# Mutating a minibinder at a strand edge of nitrogen regulatory protein P-II

The exposed edge of a β-sheet poses two chemical problems at once. A partner must satisfy a row of backbone hydrogen-bonding groups, and it must also fit side chains against the mixed greasy and charged surfaces on either face. Here the edge belongs to nitrogen regulatory protein P-II from Pseudomonadota, and the partner is a 74-residue minibinder. All structures and binding effects described are model predictions, and experiments might show something different.

Target sequence: MTTPATKISIVAERFLLPQIERVLEAERVSGYSIFPGGGKGAHGIHPVDGASLVREFSIVKLEAVILDRPAAERIAEALARESFQRHSGIVWLESVEVVRAEKF

Starting binder sequence: HDDDDAPPRFYVLAVDGGRTLRIVVRNGRVRATVDGEPIRVTGSDPRAAAREALRRLFPDDELFEFDFDLPLPN

The predicted pose of the binder on its target:
């Protein structure tokens, strides 16, 4: 009932998100979750008044479960080589067990 | 004894300022490099090792402000 898989986690600046999504989709990964950097603090540098406070989150976390470990490794290396060259980023892979492997 | 053919249980790539931190956890061992050069990390907890290495190597990076063991703030 359980199947070995790889969980990929990516933390990077929000503007990189379209590029990260393209790398995932090139390896046929379409089931991923995105957690925007949300909170009560202000991000960015522009001043705002209290009535129109703008909250901007510059960091996102993306998570996906990938059955094909070599594909997960290719994604991680491509992000490091191509997406994080001029902008900070972190990607990590973890071995996991999944119950409903046919959905991935 | 170690089996270098097995996939790593935990694998981290972090890139900041043109430097690449790579952490590999295999068979209970944590090894780390910066641009291919080995660096010292302690403990077998890969998230703690990665966090310590990131704080030491990239102290000004805003990615360090997030605990990647936890969800992002609301």
């Amino acid at each position: 009932m359980t199947t070995p898989a790889t969980k990929i986690s990516i933390v990077a600046e929000r503007f990189l998100l379209p590029q990260i999504e393209r790398v995932l989709e090139a390896e046929r990964v379409s089931g991923y979750s995105i957690f925007p950097g949300g909170g009560k603090g202000a991000h960015g540098i522009h001043p705002v008044d209290g009535a129109s406070l703008v909250r901007e989150f510059s960091i996102v976390k993306l998570e996906a479960v990938i059955l094909d470990r070599p594909a997960a490794e290719r994604i991680a290396e491509a992000l490091a080589r191509e997406s994080f060259q001029r902008h900070s980023g972190i990607v990590w892979l973890e071995s996991v067990e999944v119950v409903r492997a046919e959905k991935f | 004894h170690d089996d270098d053919d097995a996939p790593p249980r935990f694998y981290v790539l972090a890139v900041d300022g043109g430097r690449t931190l790579r952490i590999v956890v295999r068979n209970g061992r944590v090894r780390a490099t910066v641009d291919g050069e080995p660096i010292r990390v302690t403990g077998s907890d890969p998230r703690a090792a990665a966090r310590e290495a990131l704080r030491r190597l990239f102290p000004d990076d805003e990615l360090f402000e997030f605990d990647f063991d936890l969800p992002l703030p609301n």

In the starting design, binder residues 9, 11, 13 and 15 pair through their backbones with target Ser95, Leu93, Val91 and Gly89. On one face, binder Tyr11, Leu13 and Val15 reach the target helix bearing Glu77 and Ala80. On the other, binder Phe10, Val12 and Ala14 cover target Ile90 and Trp92, joined by a long binder loop. Each trial mutates the working design, the best so far, and is judged against it. All mutations are in the binder.

## Leu13Tyr + Leu54Tyr + Phe66Met

This combination is predicted to be severely damaging, and no reliable complex emerges. Binder Leu13 normally nestles among target Ala76, Glu77, Ala80 and Val91, helical Leu54 touches target Ile90, and loop residue Phe66 touches target Ile59. The larger, more polar tyrosines may fit these spots poorly, but no single mutation can be blamed.

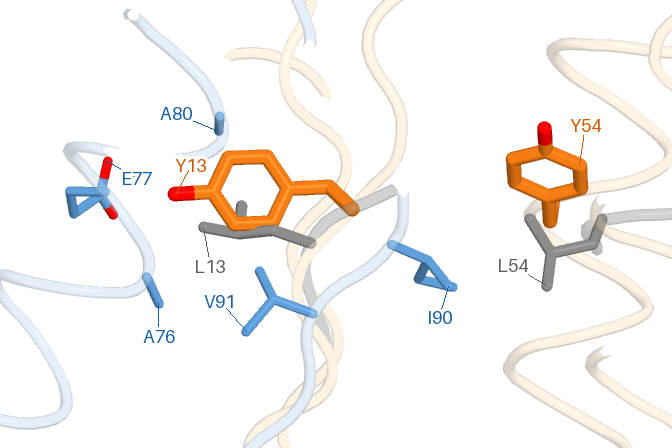
Leu13Tyr and Leu54Tyr near target Ala76, Glu77, Ala80, Ile90 and Val91, with old side chains gray, new ones orange and target residues blue. In every panel, a dashed line is a polar contact in that particular model; the discussion ignores those that don't recur across predictions.

## Ala14Arg + Arg22Phe + Leu63Met

Computed binding goes down sharply, leaving the binder's placement uncertain. The mutations put a charge where Ala14 meets target Ile90, remove the second strand's salt bridge to target Glu77, and reshape a loop leucine lying against target Val11, Ala12 and Ser88 to Ile90. Any of these could be costly.

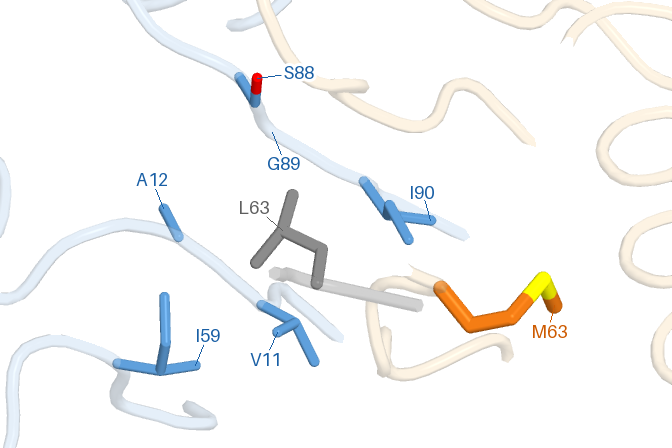
Leu63Met, overlaid on the earlier pose, near target Val11, Ala12, Ile59 and Ser88 to Ile90.

## Val15Glu

Val15Glu is computed to be unfavorable. Valine rests against target Ala80 and Phe84 while its backbone bonds to target Gly89. Glutamate loses that bond and only grazes target Phe84, Gln85 and Ser88. A carboxylate is expensive to strip of water, which probably keeps this end of the strand from settling onto the nonpolar patch.

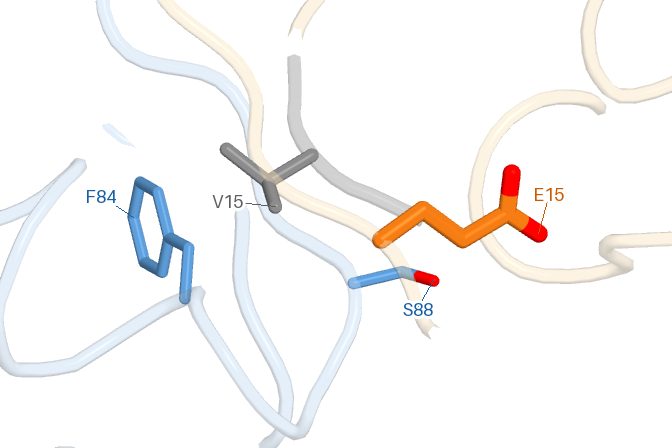
Val15Glu near target Phe84 and Ser88, with the old binder overlaid on the new pose.

## Leu13Ile + Ala14Met + Pro73Ala

These mutations are predicted to be tolerated, without gain, so the working design stands. Ile13 reproduces leucine's contacts, Met14 still touches target Ile90, and position 73 has no lasting contact either way. Binder Leu70 gains target Trp92 as Phe10 loses it, and the polar links from binder Arg47 and Asp61 lapse. Position 14 appears to have room for a flexible nonpolar chain.

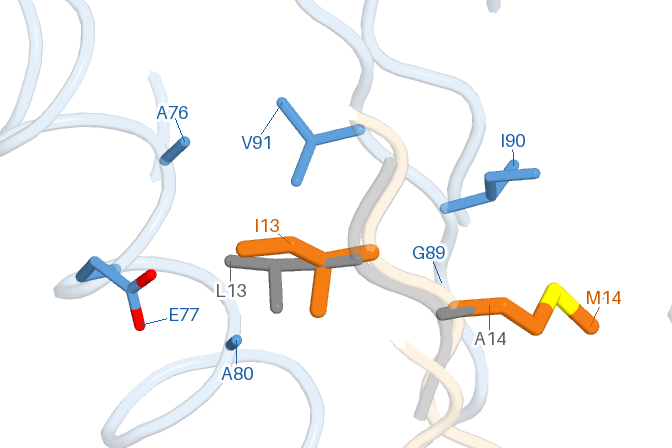
Leu13Ile and Ala14Met near target Ala76, Glu77, Ala80, Ile90 and Val91.

## Arg9Ala + Val12Asn + Val15Ala

Together these are predicted to diminish binding greatly, and the model finds no convincing arrangement. All lie in the pairing strand. Asn12 puts an amide where valine covers target Ile90 and Trp92, Ala15 offers target Phe84 less surface, and Ala9 alters the residue paired with target Ser95. Losing two valines, which favor β-structure, may also weaken the strand itself.

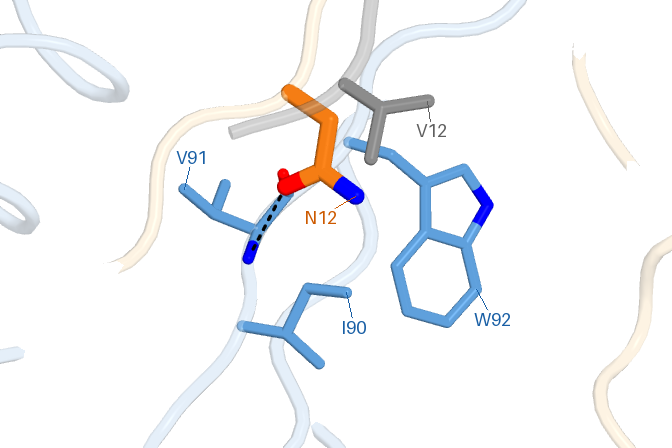
Val12Asn beside target Ile90, Val91 and Trp92.

## Ala14Val + Val15Asp + Glu62Pro

The set is computed to be highly unfavorable, with no dependable binding mode. Asp15 brings a carboxylate to the patch by target Phe84, making it a plausible culprit after the glutamate result. However, Val14 also adds branching beside target Ile90, and Pro62 constrains the loop at a position that makes no stable contact.

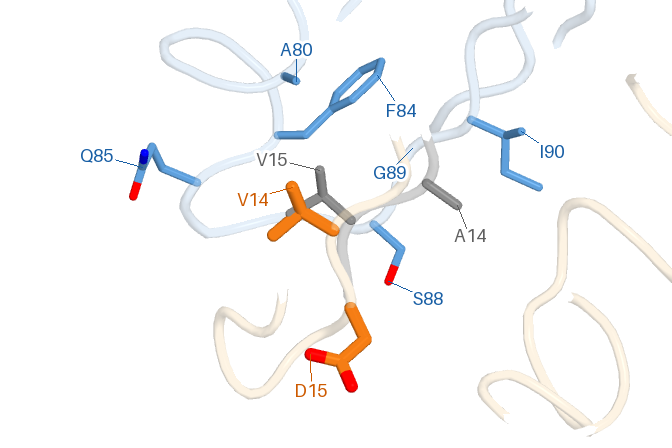
Ala14Val and Val15Asp, overlaid on the earlier pose, near target Ala80, Phe84, Ser88 and Ile90.

## Phe68Leu

Computed binding holds about level, and the mutation is not kept. In the binder's loop, Phe68 lies against target Trp92, whereas leucine meets target Ile90 instead, and binder Leu72 leaves target Phe35. In this loop arrangement, one hydrophobic contact seems able to replace another.

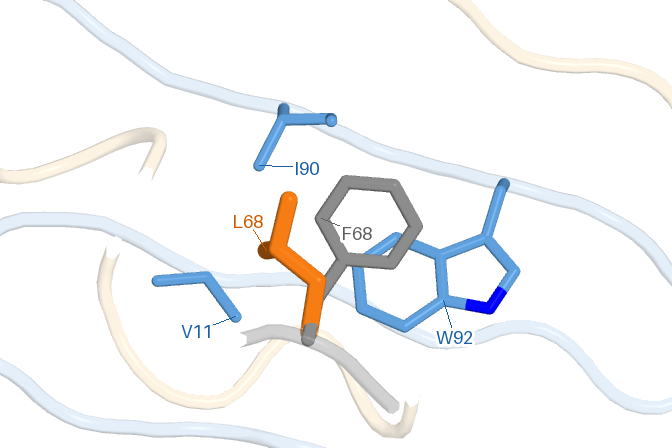
Phe68Leu near target Val11, Ile90 and Trp92.

## Phe10His + Val15Tyr + Phe66Gln

Computed binding falls steeply, and the complex is no longer well defined. Binder Phe10, on target Trp92 and Glu94, and Phe66, on target Ile59, both become more polar, while a large ring replaces the compact valine beside target Ala80 and Phe84. Lost hydrophobic contact and crowding are both possible causes.

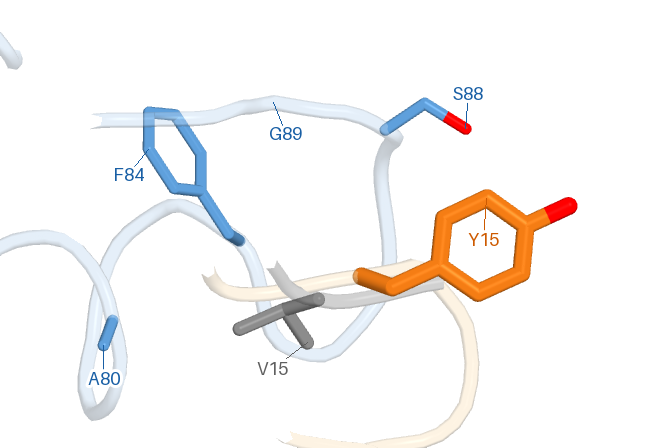
Val15Tyr near target Ala80, Phe84, Ser88 and Gly89.

## Phe10Met

This single mutation is predicted to be very damaging, enough to leave no credible pose. Methionine is hydrophobic too, so greasiness alone seems insufficient here. The flat, rigid ring of binder Phe10 probably fits against target Trp92 and Glu94 in a way a flexible chain cannot.

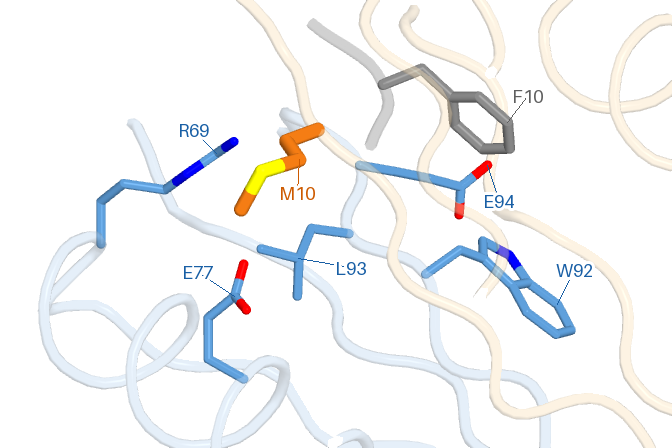
Phe10Met, overlaid on the earlier pose, near target Trp92, Leu93 and Glu94.

## Arg9Asp

Arg9Asp is predicted to boost binding greatly, and this variant becomes the working design. Both residues make the same backbone hydrogen bond to target Ser95, so the local contacts do not explain the gain. The differences lie in the long loop: binder Leu70 gains a backbone hydrogen bond to target Lys61, and binder Leu72 exchanges target Phe35 for target Val11 and Ile59. The charge reversal may indirectly favor a better-seated loop.

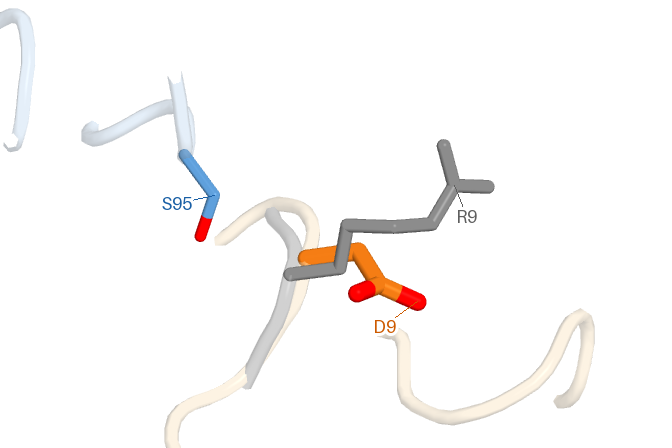
Arg9Asp beside target Ser95.

## Phe10Ile + Arg47Asp + Glu62His

The trio is computed to be strongly unfavorable. The binder shifts, with Ile10 merely brushing target Leu93 in place of phenylalanine's contacts with target Trp92 and Glu94. Asp47, in the helix, cannot keep arginine's salt bridge to target Glu94, and His62 only skims target Ile59. Binder Phe66 also loses target Ile90 and Trp92, which it covers in the working design. The missing ring and salt bridge may both contribute.

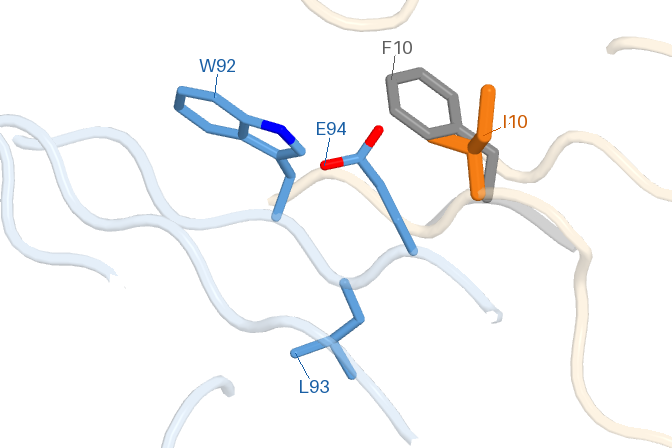
Phe10Ile near target Trp92, Leu93 and Glu94.

## Phe10Lys + Leu13Trp + Arg22Asn

A large drop in binding is computed, and no trustworthy complex remains. Lys10 removes the ring from target Trp92, Trp13 brings great bulk to leucine's niche by target Ala76 and Val91, and Asn22 gives up the salt bridge to target Glu77. Since losing Phe10 alone can be so costly, this trial says little about the other two.

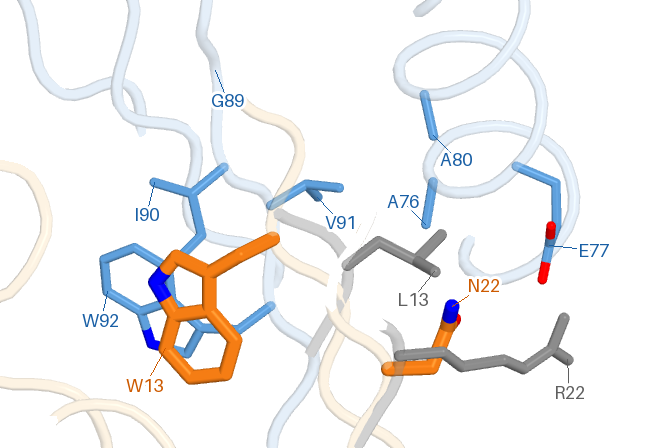
Leu13Trp and Arg22Asn, overlaid on the earlier pose, near target Ala76, Glu77, Ala80 and Val91.

## Phe10Gly + Asp16Ile + Phe68Leu

These mutations are predicted to diminish binding substantially. Gly10 makes no lasting contact, Ile16 trades aspartate's hydrogen bond to target Ser88 for contact with target Ile90, and Leu68 keeps target Trp92 but swaps target Ile90 for Val11. Binder Val12 also loses target Ile90, and the Arg47 salt bridge breaks. Binder Pro71 reaches target Trp92, apparently without making up for these losses.

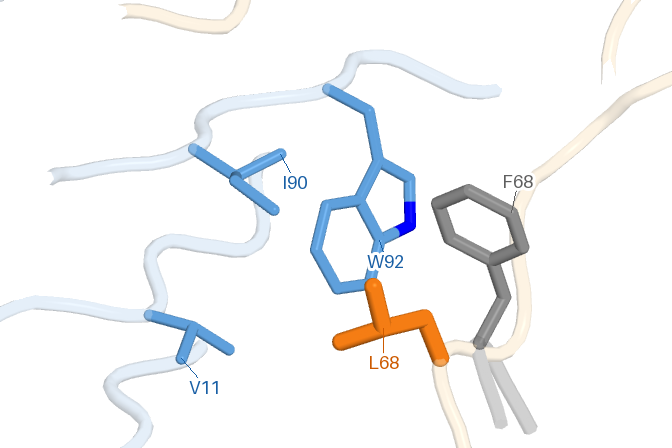
Phe68Leu near target Val11, Ile90 and Trp92.

## Phe68Leu in the Asp9 background

Alone in the present working design, Phe68Leu is predicted to be severely damaging. Leucine touches target Ile90 and Trp92 just as phenylalanine does, but binder Phe66 loses both. The ring at 68 may hold its neighbor in place in the rearranged loop, which would explain why the same mutation is tolerated in the starting design.

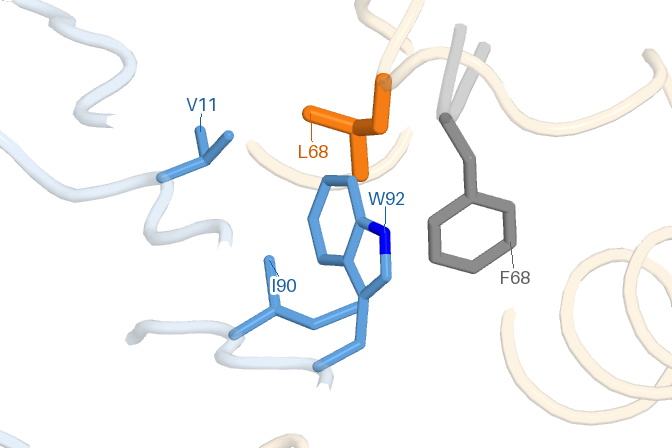
Phe68Leu near target Val11, Ile90 and Trp92, with the old binder overlaid on the new pose.

## Tyr11Leu + Val15Thr + Ile39Leu

This combination is predicted to be advantageous, and all three mutations enter the working design. Leu11 gives up tyrosine's hydrogen bond to target Glu77 but retains packing and backbone pairing with target Leu93. Thr15, uncharged and shaped like valine, keeps target Phe84 and Gly89 while losing Ala80. Loop position 39 has no persistent contact before or after.

Elsewhere, binder Leu63 gains target Ile59, Asp16 leaves target Ser88, and binder Asp69 no longer sits close to target Glu94. Relief of that like-charge repulsion may help, though no one mutation can be credited.

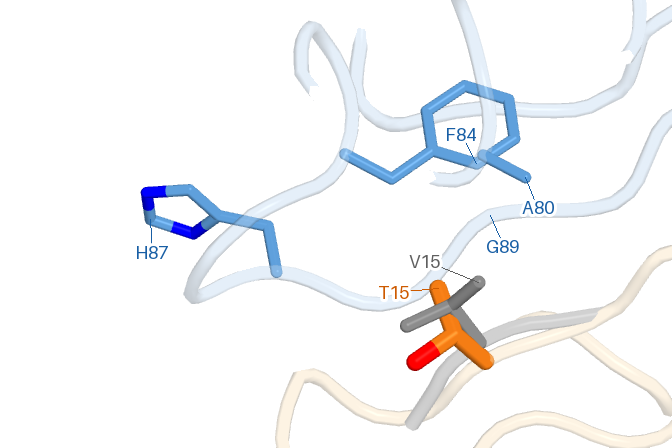
Val15Thr near target Ala80, Phe84, His87 and Gly89.

## Thr20Arg

Computed binding is essentially unchanged, so threonine stays. Thr20, on the second strand, has no regular target partner, whereas arginine reaches the backbone of target Ala80. Binder Gly17 also gains a backbone bond to target His87. Such peripheral hydrogen bonds may do little more than replace bonds to water.

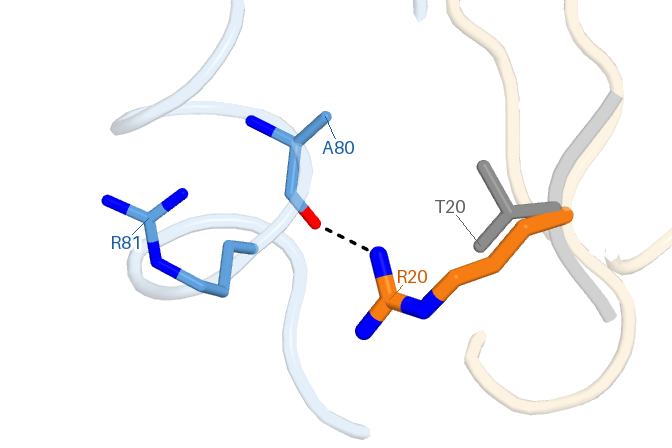
Thr20Arg near target Ala80 and Arg81.

## Ala14Val + Phe64Met + Leu72Arg

The outcome is computed to be very unfavorable, with the binder's position unresolved. Val14 adds branching beside target Ile90, and Met64 removes a ring from target Ser88, Gly89 and Ile90. Arg72 places a positive charge where leucine lies among target Val11, Gly37, Ile59, Val60 and Lys61. That mostly nonpolar setting, bordered by a lysine, probably suits arginine poorly, but its effect is not isolated.

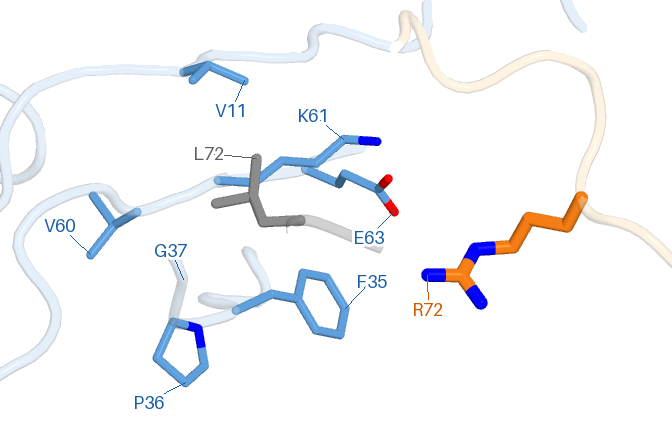
Leu72Arg, overlaid on the earlier pose, near target Val11, Gly37, Val60 and Lys61.

## Leu11Val

Leu11Val is predicted to be tolerated, with no advantage, and is not carried forward. Valine preserves both packing and backbone pairing with target Leu93, suggesting that a smaller aliphatic group suffices. Binder Pro8 loses its backbone bond to target Arg69, while binder Gly17 and Glu62 pick up target His87 and Phe57, respectively.

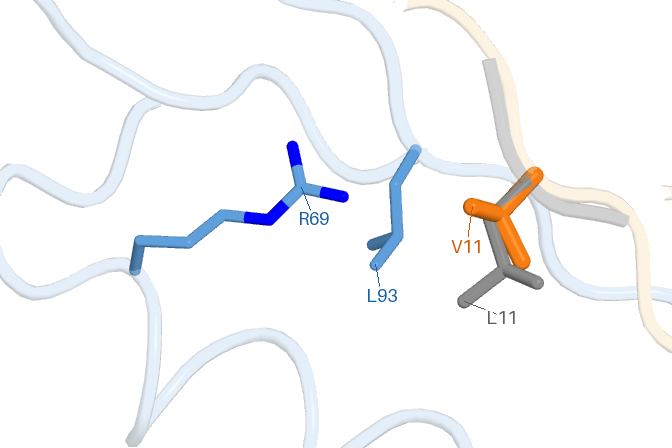
Leu11Val near target Arg69 and Leu93.

## What this target asks of a binder

The best design carries Arg9Asp + Tyr11Leu + Val15Thr + Ile39Leu. Its modelled interface is confident, and it is predicted to bind far better than the starting design.

Final binder sequence: HDDDDAPPDFLVLATDGGRTLRIVVRNGRVRATVDGEPLRVTGSDPRAAAREALRRLFPDDELFEFDFDLPLPN

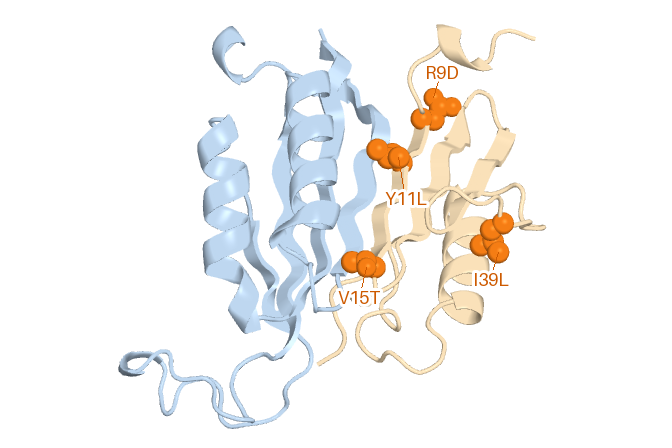
The final complex, with the target pale blue, the binder pale orange and side chains that differ from the start as orange spheres.

The predictions favor a binder strand paired along target Gly89 to Ser95, with aspartate preferred over arginine at binder position 9. On the face toward the target helix, they favor leucine or valine at 11, leucine or isoleucine at 13, and a compact, uncharged threonine or valine at 15. Acidic residues at 15 are best avoided, and aromatic rings at 13 or 15 are suspect, although tried only in combinations.

On the other face, the predictions favor hydrophobic cover for target Ile90 and Trp92. Every variant lacking binder Phe10 fares far worse, and Phe68 becomes important once the loop rearranges. Binder Val12, Ala14, Leu54, Phe64 and Phe66 complete this cover, Leu63 and Leu72 extend it to target Val11 and Ile59, and Arg47 pairs with target Glu94 at the rim. Overall, the predictions favor keeping this cluster's rings and shielding it from new charges, while extra hydrogen bonds at the periphery offer little.